# Tuning a minibinder against a cupredoxin-like domain

The target was an EfeO-type cupredoxin-like domain-containing protein from Cystobacter, possibly represented here by just one of its domains.

Target sequence: MAQLTVFIGTASQATYSGTPPVVKPGDSVLFILQNRTDTVTVEFDSGSPFSQKTFVLAGANTFTAQQTKTVVAGASGTYRFQAVPGLLPGQPGTVSGDIDVTPPQSPLP

The site spanned several strands and their neighboring loops, and the starting design, a 76-residue minibinder, met it with two helices and the loop between them.

Starting binder: SIWRYIDARFAAEAFRLLMEFAGGGLSRRLGQEFLDFMNDLLERFMDRAENSDVSVRELRREFMREVREFLRRKRQ

Structure prediction before any mutation:
């Protein structure tokens, strides 16, 4: 089961599920296209919290419109990504976002 | 930059070939296998594009050859 869902829609910013609001090493993250049928490439420019820094989502079919990625053991901090379309006329633009990987928290008062 | 847009374009062309290959419908297994194949292929070709003097035309030709080979194997 995915700890976080990342929605790649038509707006310039990705949206997220929020339960729980953060991920940790070993968690699953679902990337899924929303309200678009084109092909996009998700790219992490400054390092990736996953084993791959580039992967594809293709919206013409439900089986290719989503992928689940697992956070690698060494991930920590904020990782920025862009979902870049294949430059077809009339398609939605690039969607930007990030993945926050938080270390174990100390107990709170 | 320019290589990011080229990668996305190659991926879009490859997916079109997949949908033509699948005809009336794409199975879950083939869809998943294609995505795994494409993720690996894009990383390999990005590394090549950054580390060699290969032209975009040659990169596209080689990239699409890999895609057609993948699909040919699935037909068998």
């Amino acid at each position: 089961m995915a700890q976080l869902t990342v929605f790649i829609g038509t707006a310039s910013q990705a949206t997220y599920s929020g339960t729980p609001p953060v991920v940790k090493p070993g968690d699953s993250v679902l990337f899924i296209l929303q309200n678009r049928t084109d092909t996009v490439t998700v790219e992490f420019d400054s390092g990736s919290p996953f084993s791959q820094k580039t992967f594809v989502l293709a919206g013409a079919n439900t089986f290719t419109a989503q992928q689940t990625k697992t956070v690698v053991a060494g991930a920590s901090g904020t990782y920025r990504f862009q979902a870049v379309p294949g430059l077809l006329p009339g398609q939605p633009g690039t969607v930007s976002g990030d993945i926050d990987v938080t270390p174990p928290q100390s107990p709170l008062p | 930059s320019i290589w990011r847009y080229i990668d996305a374009r190659f991926a879009a062309e490859a997916f079109r070939l997949l949908m033509e290959f699948a005809g009336g419908g794409l199975s879950r297994r083939l869809g998943q296998e294609f995505l795994d194949f494409m993720n690996d292929l894009l990383e390999r070709f990005m590394d090549r594009a950054e580390n060699s003097d290969v032209s975009v035309r040659e990169l596209r030709r080689e990239f699409m050859r890999e895609v057609r080979e993948f699909l040919r194997r699935k037909r068998q």

Every structure and binding outcome below was computed, not measured. A script chose the mutations, making each variant from the best design at that point, called the baseline.

## 1. E43D

Binding under E43D was predicted to be preserved. The binder's Glu43, in helix 2, had rested against target Gln52 and hydrogen-bonded to the backbone of target Lys53. Aspartate, one carbon shorter, only grazed Lys53. Those contacts apparently mattered little, and the baseline stayed as it was.

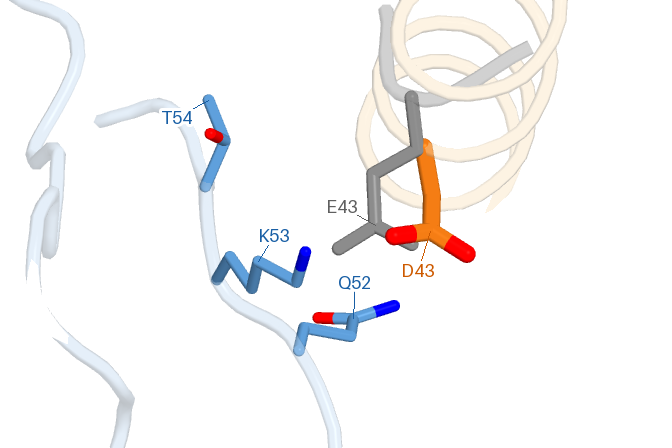
E43D beside target Gln52, Lys53 and Thr54, with the old side chain in gray, the new one in orange and target residues in blue. These views use one predicted model apiece and draw its polar contacts as dashes; the discussion ignores those that don't recur across predictions.

## 2. R28E/L35R

With R28E/L35R, predicted binding deteriorated relative to the baseline. Both positions lie in helix 2, where Arg28 had leaned on target Phe63 and Leu35 had nestled against target Val56, Thr64 and Gln67. The variant could not be placed reliably on the target. Reversing a charge or crowding a long, charged arginine into leucine's space could each be responsible. Neither mutation was kept.

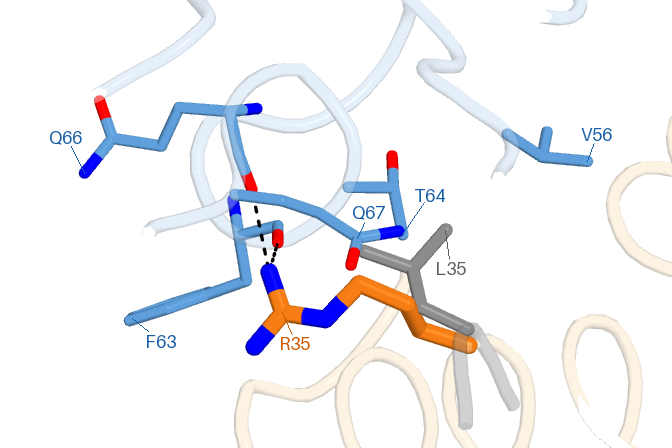
L35R with target Val56, Phe63, Thr64, Gln66 and Gln67.

## 3. L26K

Modelled binding also deteriorated after L26K. Leu26, in the binder's connecting loop, had touched target Asn61, whereas the lysine variant had no dependable binding geometry. A flexible, charged side chain may be a poor substitute for leucine's compact, nonpolar surface here. Leucine stayed.

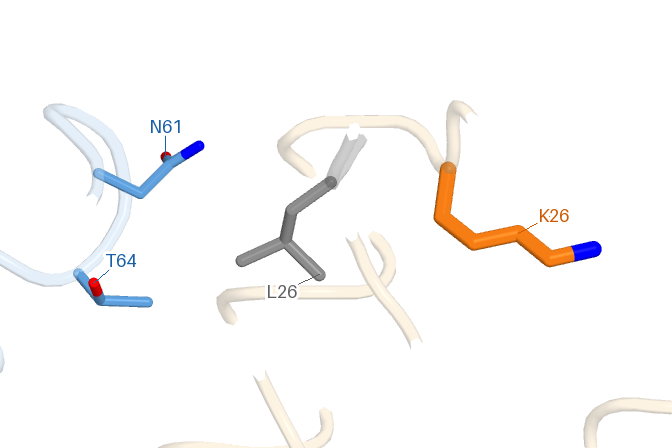
L26K, laid onto the baseline's pose, near target Asn61 and Thr64.

## 4. L42H

When L42H was modelled, the complex was destabilized. Leu42 in helix 2 had sat against Thr54 on a target strand, and with histidine the binder's placement became uncertain. A rigid, polar ring plausibly fits that surface less well than an aliphatic side chain. The mutation was dropped.

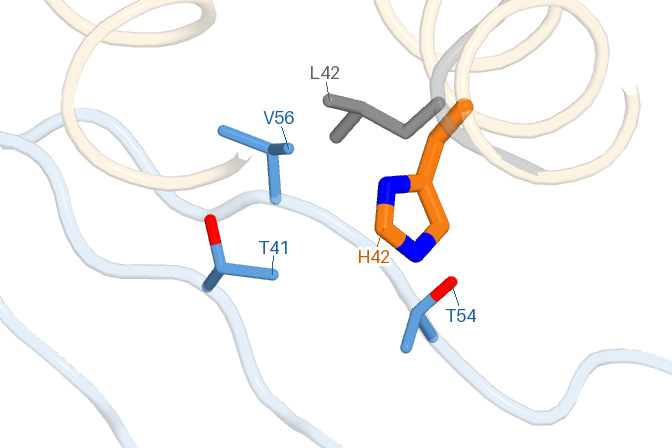
L42H with target Thr41, Thr54 and Val56.

## 5. L35Q

Introducing L35Q raised the binder's predicted affinity. Leucine had simply pressed against target Val56, Thr64 and Gln67. Glutamine still lay against Thr64 and Gln67, but also hydrogen-bonded to the backbones of Val56 and Thr64. Binder Asn39 and Glu43 no longer rested on target Gln52.

The likely lesson is that a spot occupied by a hydrophobic residue can hold backbone groups in need of a polar partner, which a neutral amide can supply. L35Q entered the baseline.

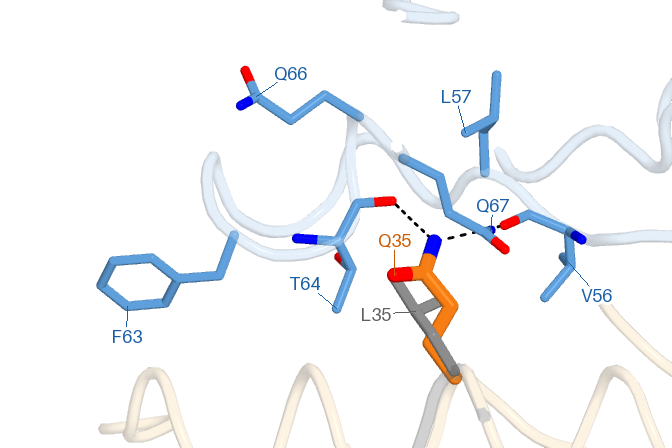
L35Q among target Val56, Leu57, Phe63, Thr64, Gln66 and Gln67.

## 6. A12G

Between A12G and the baseline, the predicted advantage went to the baseline. Ala12 in helix 1 had set its methyl group against target Thr39, and the glycine variant found no convincing position on the target. Glycine removes that methyl and tends to loosen helices, either of which could explain the loss. Alanine was retained.

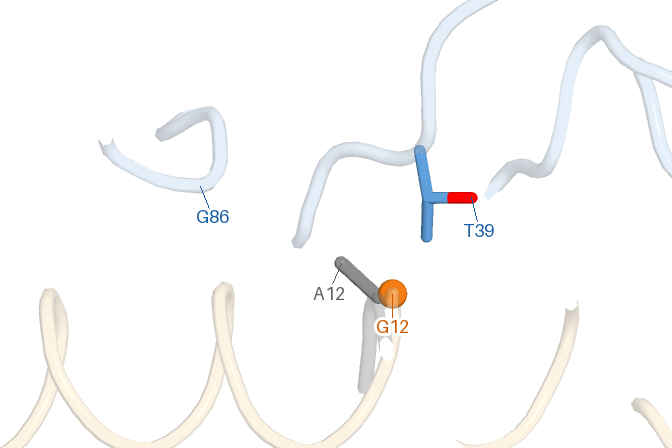
A12G near target Thr39 and Gly86.

## 7. L17M/M46R

Binding under L17M/M46R was predicted to improve. Position 17, in helix 1, made no consistent contact with the target as either leucine or methionine. In helix 2, Met46 had touched target Thr54, while Arg46 formed a salt bridge with the target's Glu43.

A positive charge suits this acidic part of the site, which binder Arg4 already engaged through target Glu43 and Asp45. The new bridge is a plausible explanation, although neither mutation was tried alone. Both were carried forward.

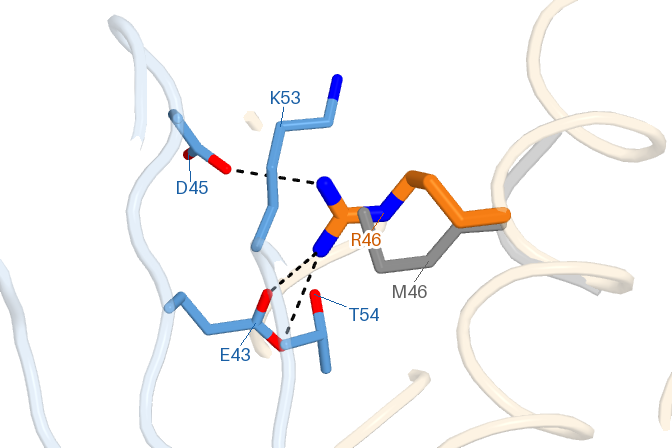
M46R with target Glu43, Asp45, Lys53 and Thr54.

## 8. F15Y

With F15Y, predicted binding deteriorated sharply. Phe15 in helix 1 had lain across target Val56, Ala58 and Thr64, and tyrosine touched the same residues. Binder Asn39 even gained a hydrogen bond to target Gln52, as did binder Glu43 to the backbone of target Lys53.

These contacts do not explain the drop. Perhaps the largely nonpolar patch is so closely matched to phenylalanine that an added hydroxyl is costly. The baseline kept Phe15.

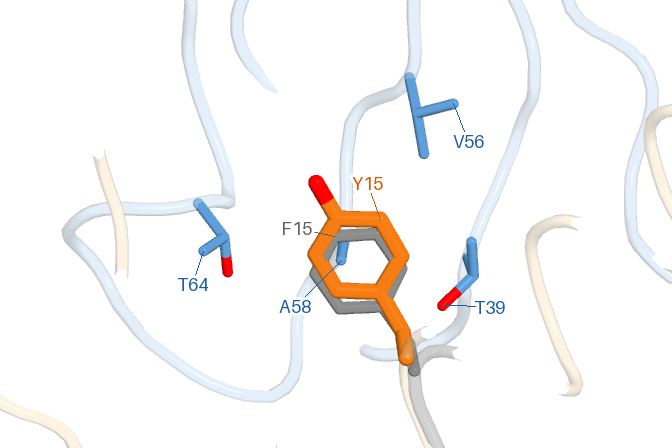
F15Y with target Thr39, Val56, Ala58 and Thr64.

## 9. Q35N

Computed binding deteriorated greatly after Q35N. Gln35 had been hydrogen-bonding to the backbones of target Val56 and Thr64, but the asparagine variant yielded no trustworthy complex. Asparagine carries the same amide on a shorter stalk, so it probably could not reach those partners. Together with the leucine result, this suggests that both polarity and length matter here. Glutamine remained.

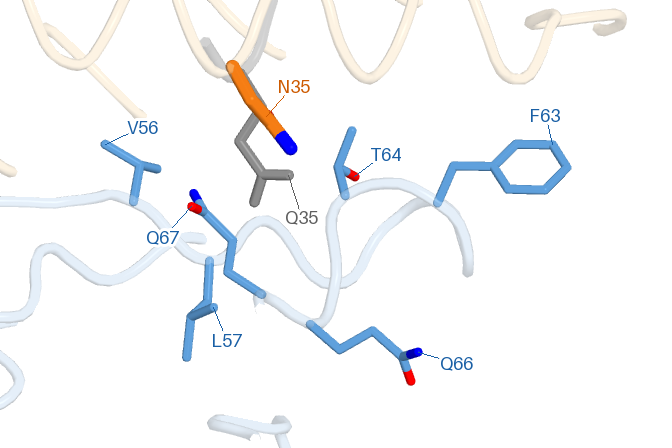
Q35N among target Val56, Leu57, Phe63, Thr64, Gln66 and Gln67.

## 10. F15V

When F15V was modelled, the complex was strongly destabilized. Valine kept contact with target Ala58 and picked up Thr39, but lost Val56 and Thr64. Binder Ala12 also came away from target Thr39. Being hydrophobic was evidently insufficient, as valine seemed too small to cover what the ring had spanned. The variant was set aside.

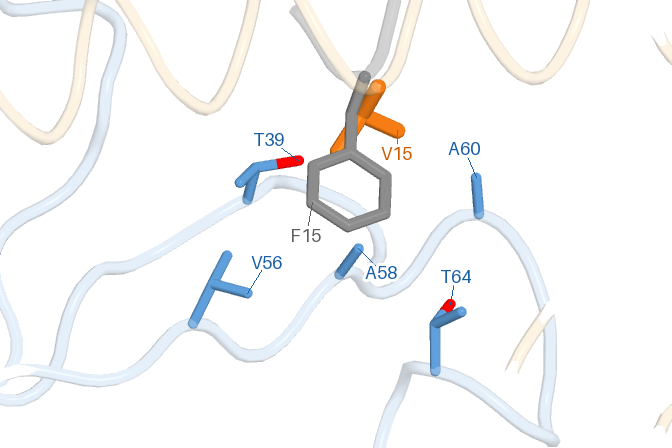
F15V with target Thr39, Val56, Ala58, Ala60 and Thr64.

## 11. D7L

Introducing D7L raised predicted affinity. Asp7 in helix 1 had held a negative charge close to the target's Glu43, while leucine had no lasting target contact. Meanwhile, the binder's own Glu43 gained hydrogen bonds to the backbones of target Lys53 and Thr54 and settled against Thr54.

The gain probably came from relieving repulsion, showing how a residue can help without touching the target. Leucine also favors helices more than aspartate does. D7L joined the baseline.

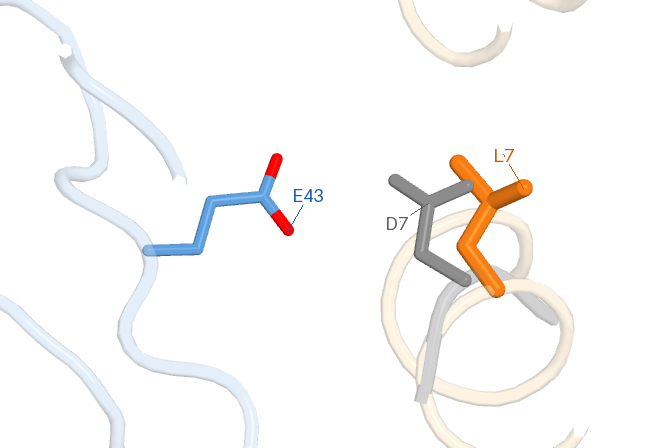
D7L and target Glu43.

## 12. S27I/M38Y

Between S27I/M38Y and the baseline, the predictions favored the baseline by a wide margin. Ser27 in the binder's loop had only brushed target Phe63, and Met38 in helix 2 had just reached target Val56. With both enlarged, the binding arrangement was unresolved. The extra bulk may have crowded the interface or distorted the loop, but the blame cannot be divided. Both mutations were discarded.

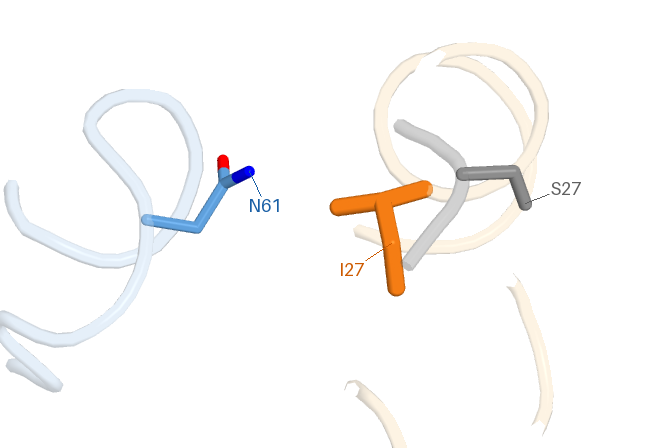
S27I near target Asn61.

## 13. A8V/D53G

Binding under A8V/D53G was predicted to improve. Ala8 in helix 1 had touched only target Val84, whereas valine fitted among Thr39, Thr41, Val84, Pro85 and Gly86. Next door, binder Arg9 gained a hydrogen bond to the backbone of target Gly86 and lay against Gly86 and Leu88. In exchange, binder Met19 left target Ala60, and binder Leu42 and Glu43 stopped resting on target Thr54.

Binder position 53, in a loop, made no persistent target contact before or after. Valine filling spare room between the target's strands and loop is an appealing explanation, but a contribution from glycine cannot be excluded. The pair became part of the baseline.

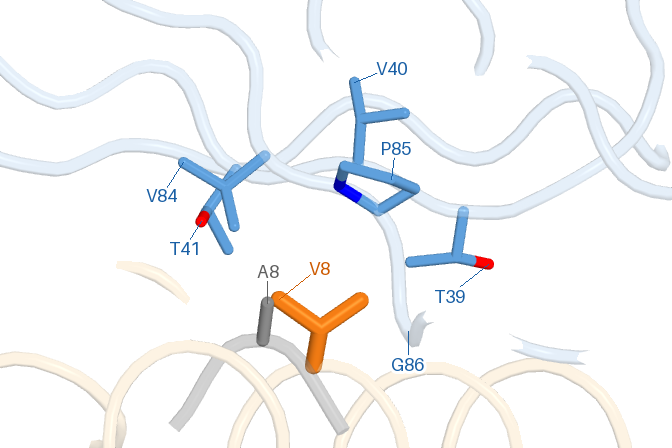
A8V among target Thr39, Val40, Thr41, Val84, Pro85 and Gly86.

## 14. M38Q

With M38Q, predicted binding was essentially unchanged. Methionine and glutamine both merely skimmed target Val56. They are similar in length and flexibility, and at such a marginal contact the added polarity seemed to matter little. The baseline kept methionine.

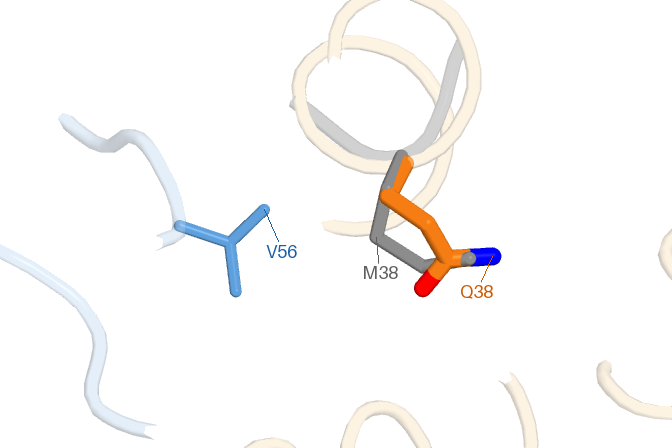
M38Q beside target Val56.

## 15. F15W

Modelled binding deteriorated steeply after F15W. Tryptophan retained contact with target Ala58 and Thr64 but lost Val56, and binder Met19 parted from target Asn61. The larger ring system presumably could not sit as phenylalanine did. Smaller, larger and more polar replacements had all fared far worse, pointing to a tight shape requirement. Phe15 stayed.

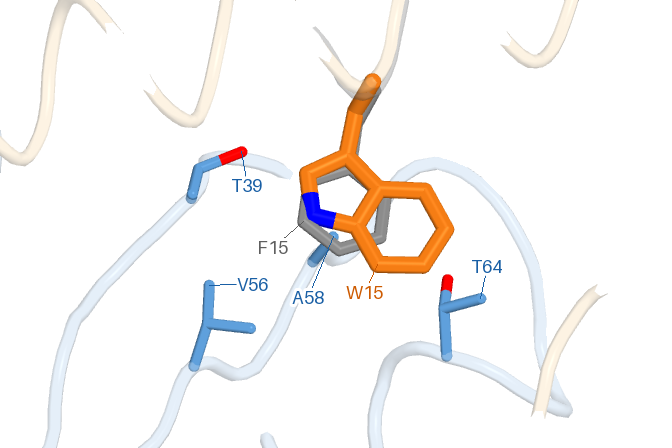
F15W with target Thr39, Val56, Ala58 and Thr64.

## 16. Y5L/D40L

When Y5L/D40L was modelled, the complex was destabilized. Tyr5 in helix 1 had covered target Val84 and Leu87, but leucine reached only Leu87. In helix 2, Asp40 had no regular target partner, and its replacement only flanked target Gln52.

Binder Arg4 lost its salt bridge to target Glu43, and binder Val8 traded target Thr39 and Val84 for Val40. Losing the aromatic ring may have shifted helix 1, though D40L could also have contributed. Neither mutation was adopted.

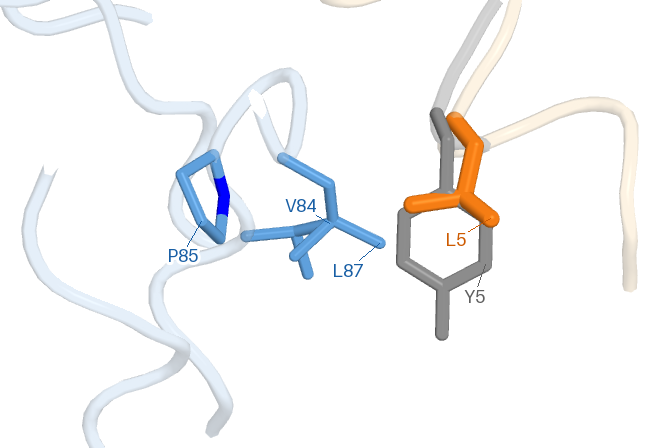
Y5L with target Val84, Pro85 and Leu87.

## 17. A11R

Introducing A11R greatly lowered predicted affinity. Ala11 in helix 1 had made only faint contact with target Thr39 and Val56, and the arginine variant could not be positioned with confidence. Faint contact need not mean spare room: alanine probably faced the target's strands across a gap too narrow for a long, charged side chain. The mutation was rejected.

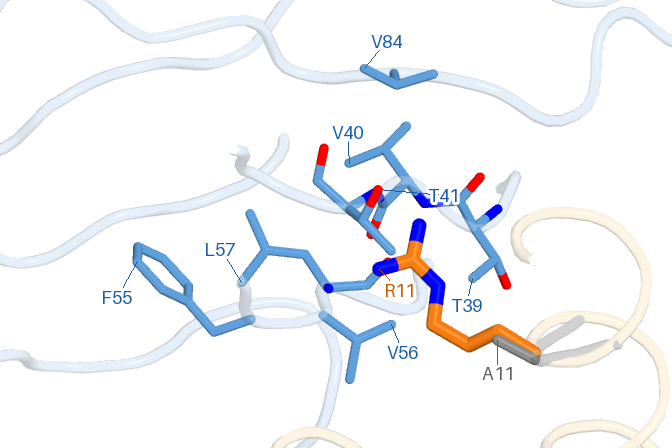
A11R, laid onto the baseline's pose, with target Thr39, Thr41, Val56 and Val84.

## What this target wants

The best design was the baseline established by variant 13, carrying D7L/A8V/L17M/L35Q/M46R/D53G. It was predicted to bind far better than the start, with a confidently modelled interface.

Final binder: SIWRYILVRFAAEAFRMLMEFAGGGLSRRLGQEFQDFMNDLLERFRDRAENSGVSVRELRREFMREVREFLRRKRQ

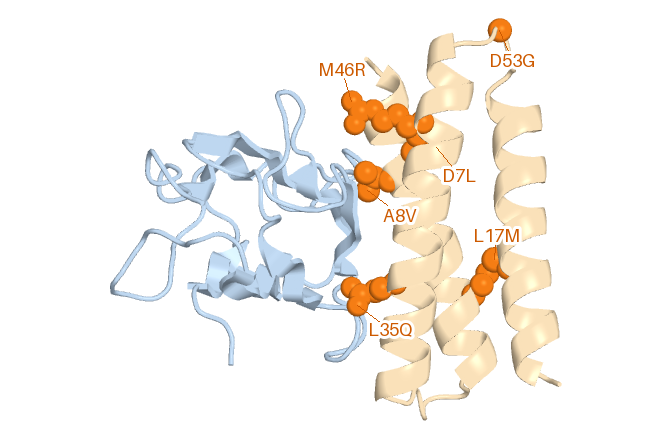
The final complex, with the target in pale blue, the binder in pale orange and side chains that differ from the start as orange spheres.

Along helix 1, the predictions favor closely fitted nonpolar side chains. Phenylalanine at binder position 15 suited target Val56, Ala58 and Thr64 far better than any replacement tried, and positions 11 and 12 preferred alanine to arginine and glycine, respectively. Val8 and Tyr5 around target Val84 also look favorable, though they were varied only in double mutants.

In helix 2, the predictions favor glutamine at position 35, long enough to hydrogen-bond to the backbones of target Val56, Thr64 and, in the final model, Gln66. Binder Asn39, never varied, added hydrogen bonds to the Val56 backbone and to Gln67. Leucine was preferred over histidine at binder position 42 and over lysine at loop position 26, while positions 38 and 43 tolerated conservative swaps.

Near target Glu43 and Asp45, the predictions favor positive or neutral residues: binder Arg4 and Arg46 formed salt bridges to both in the final model, and an uncharged leucine was preferred at position 7. They argue against an acid beside that patch, bulk at position 11, a shorter amide at 35 and departures from phenylalanine at 15.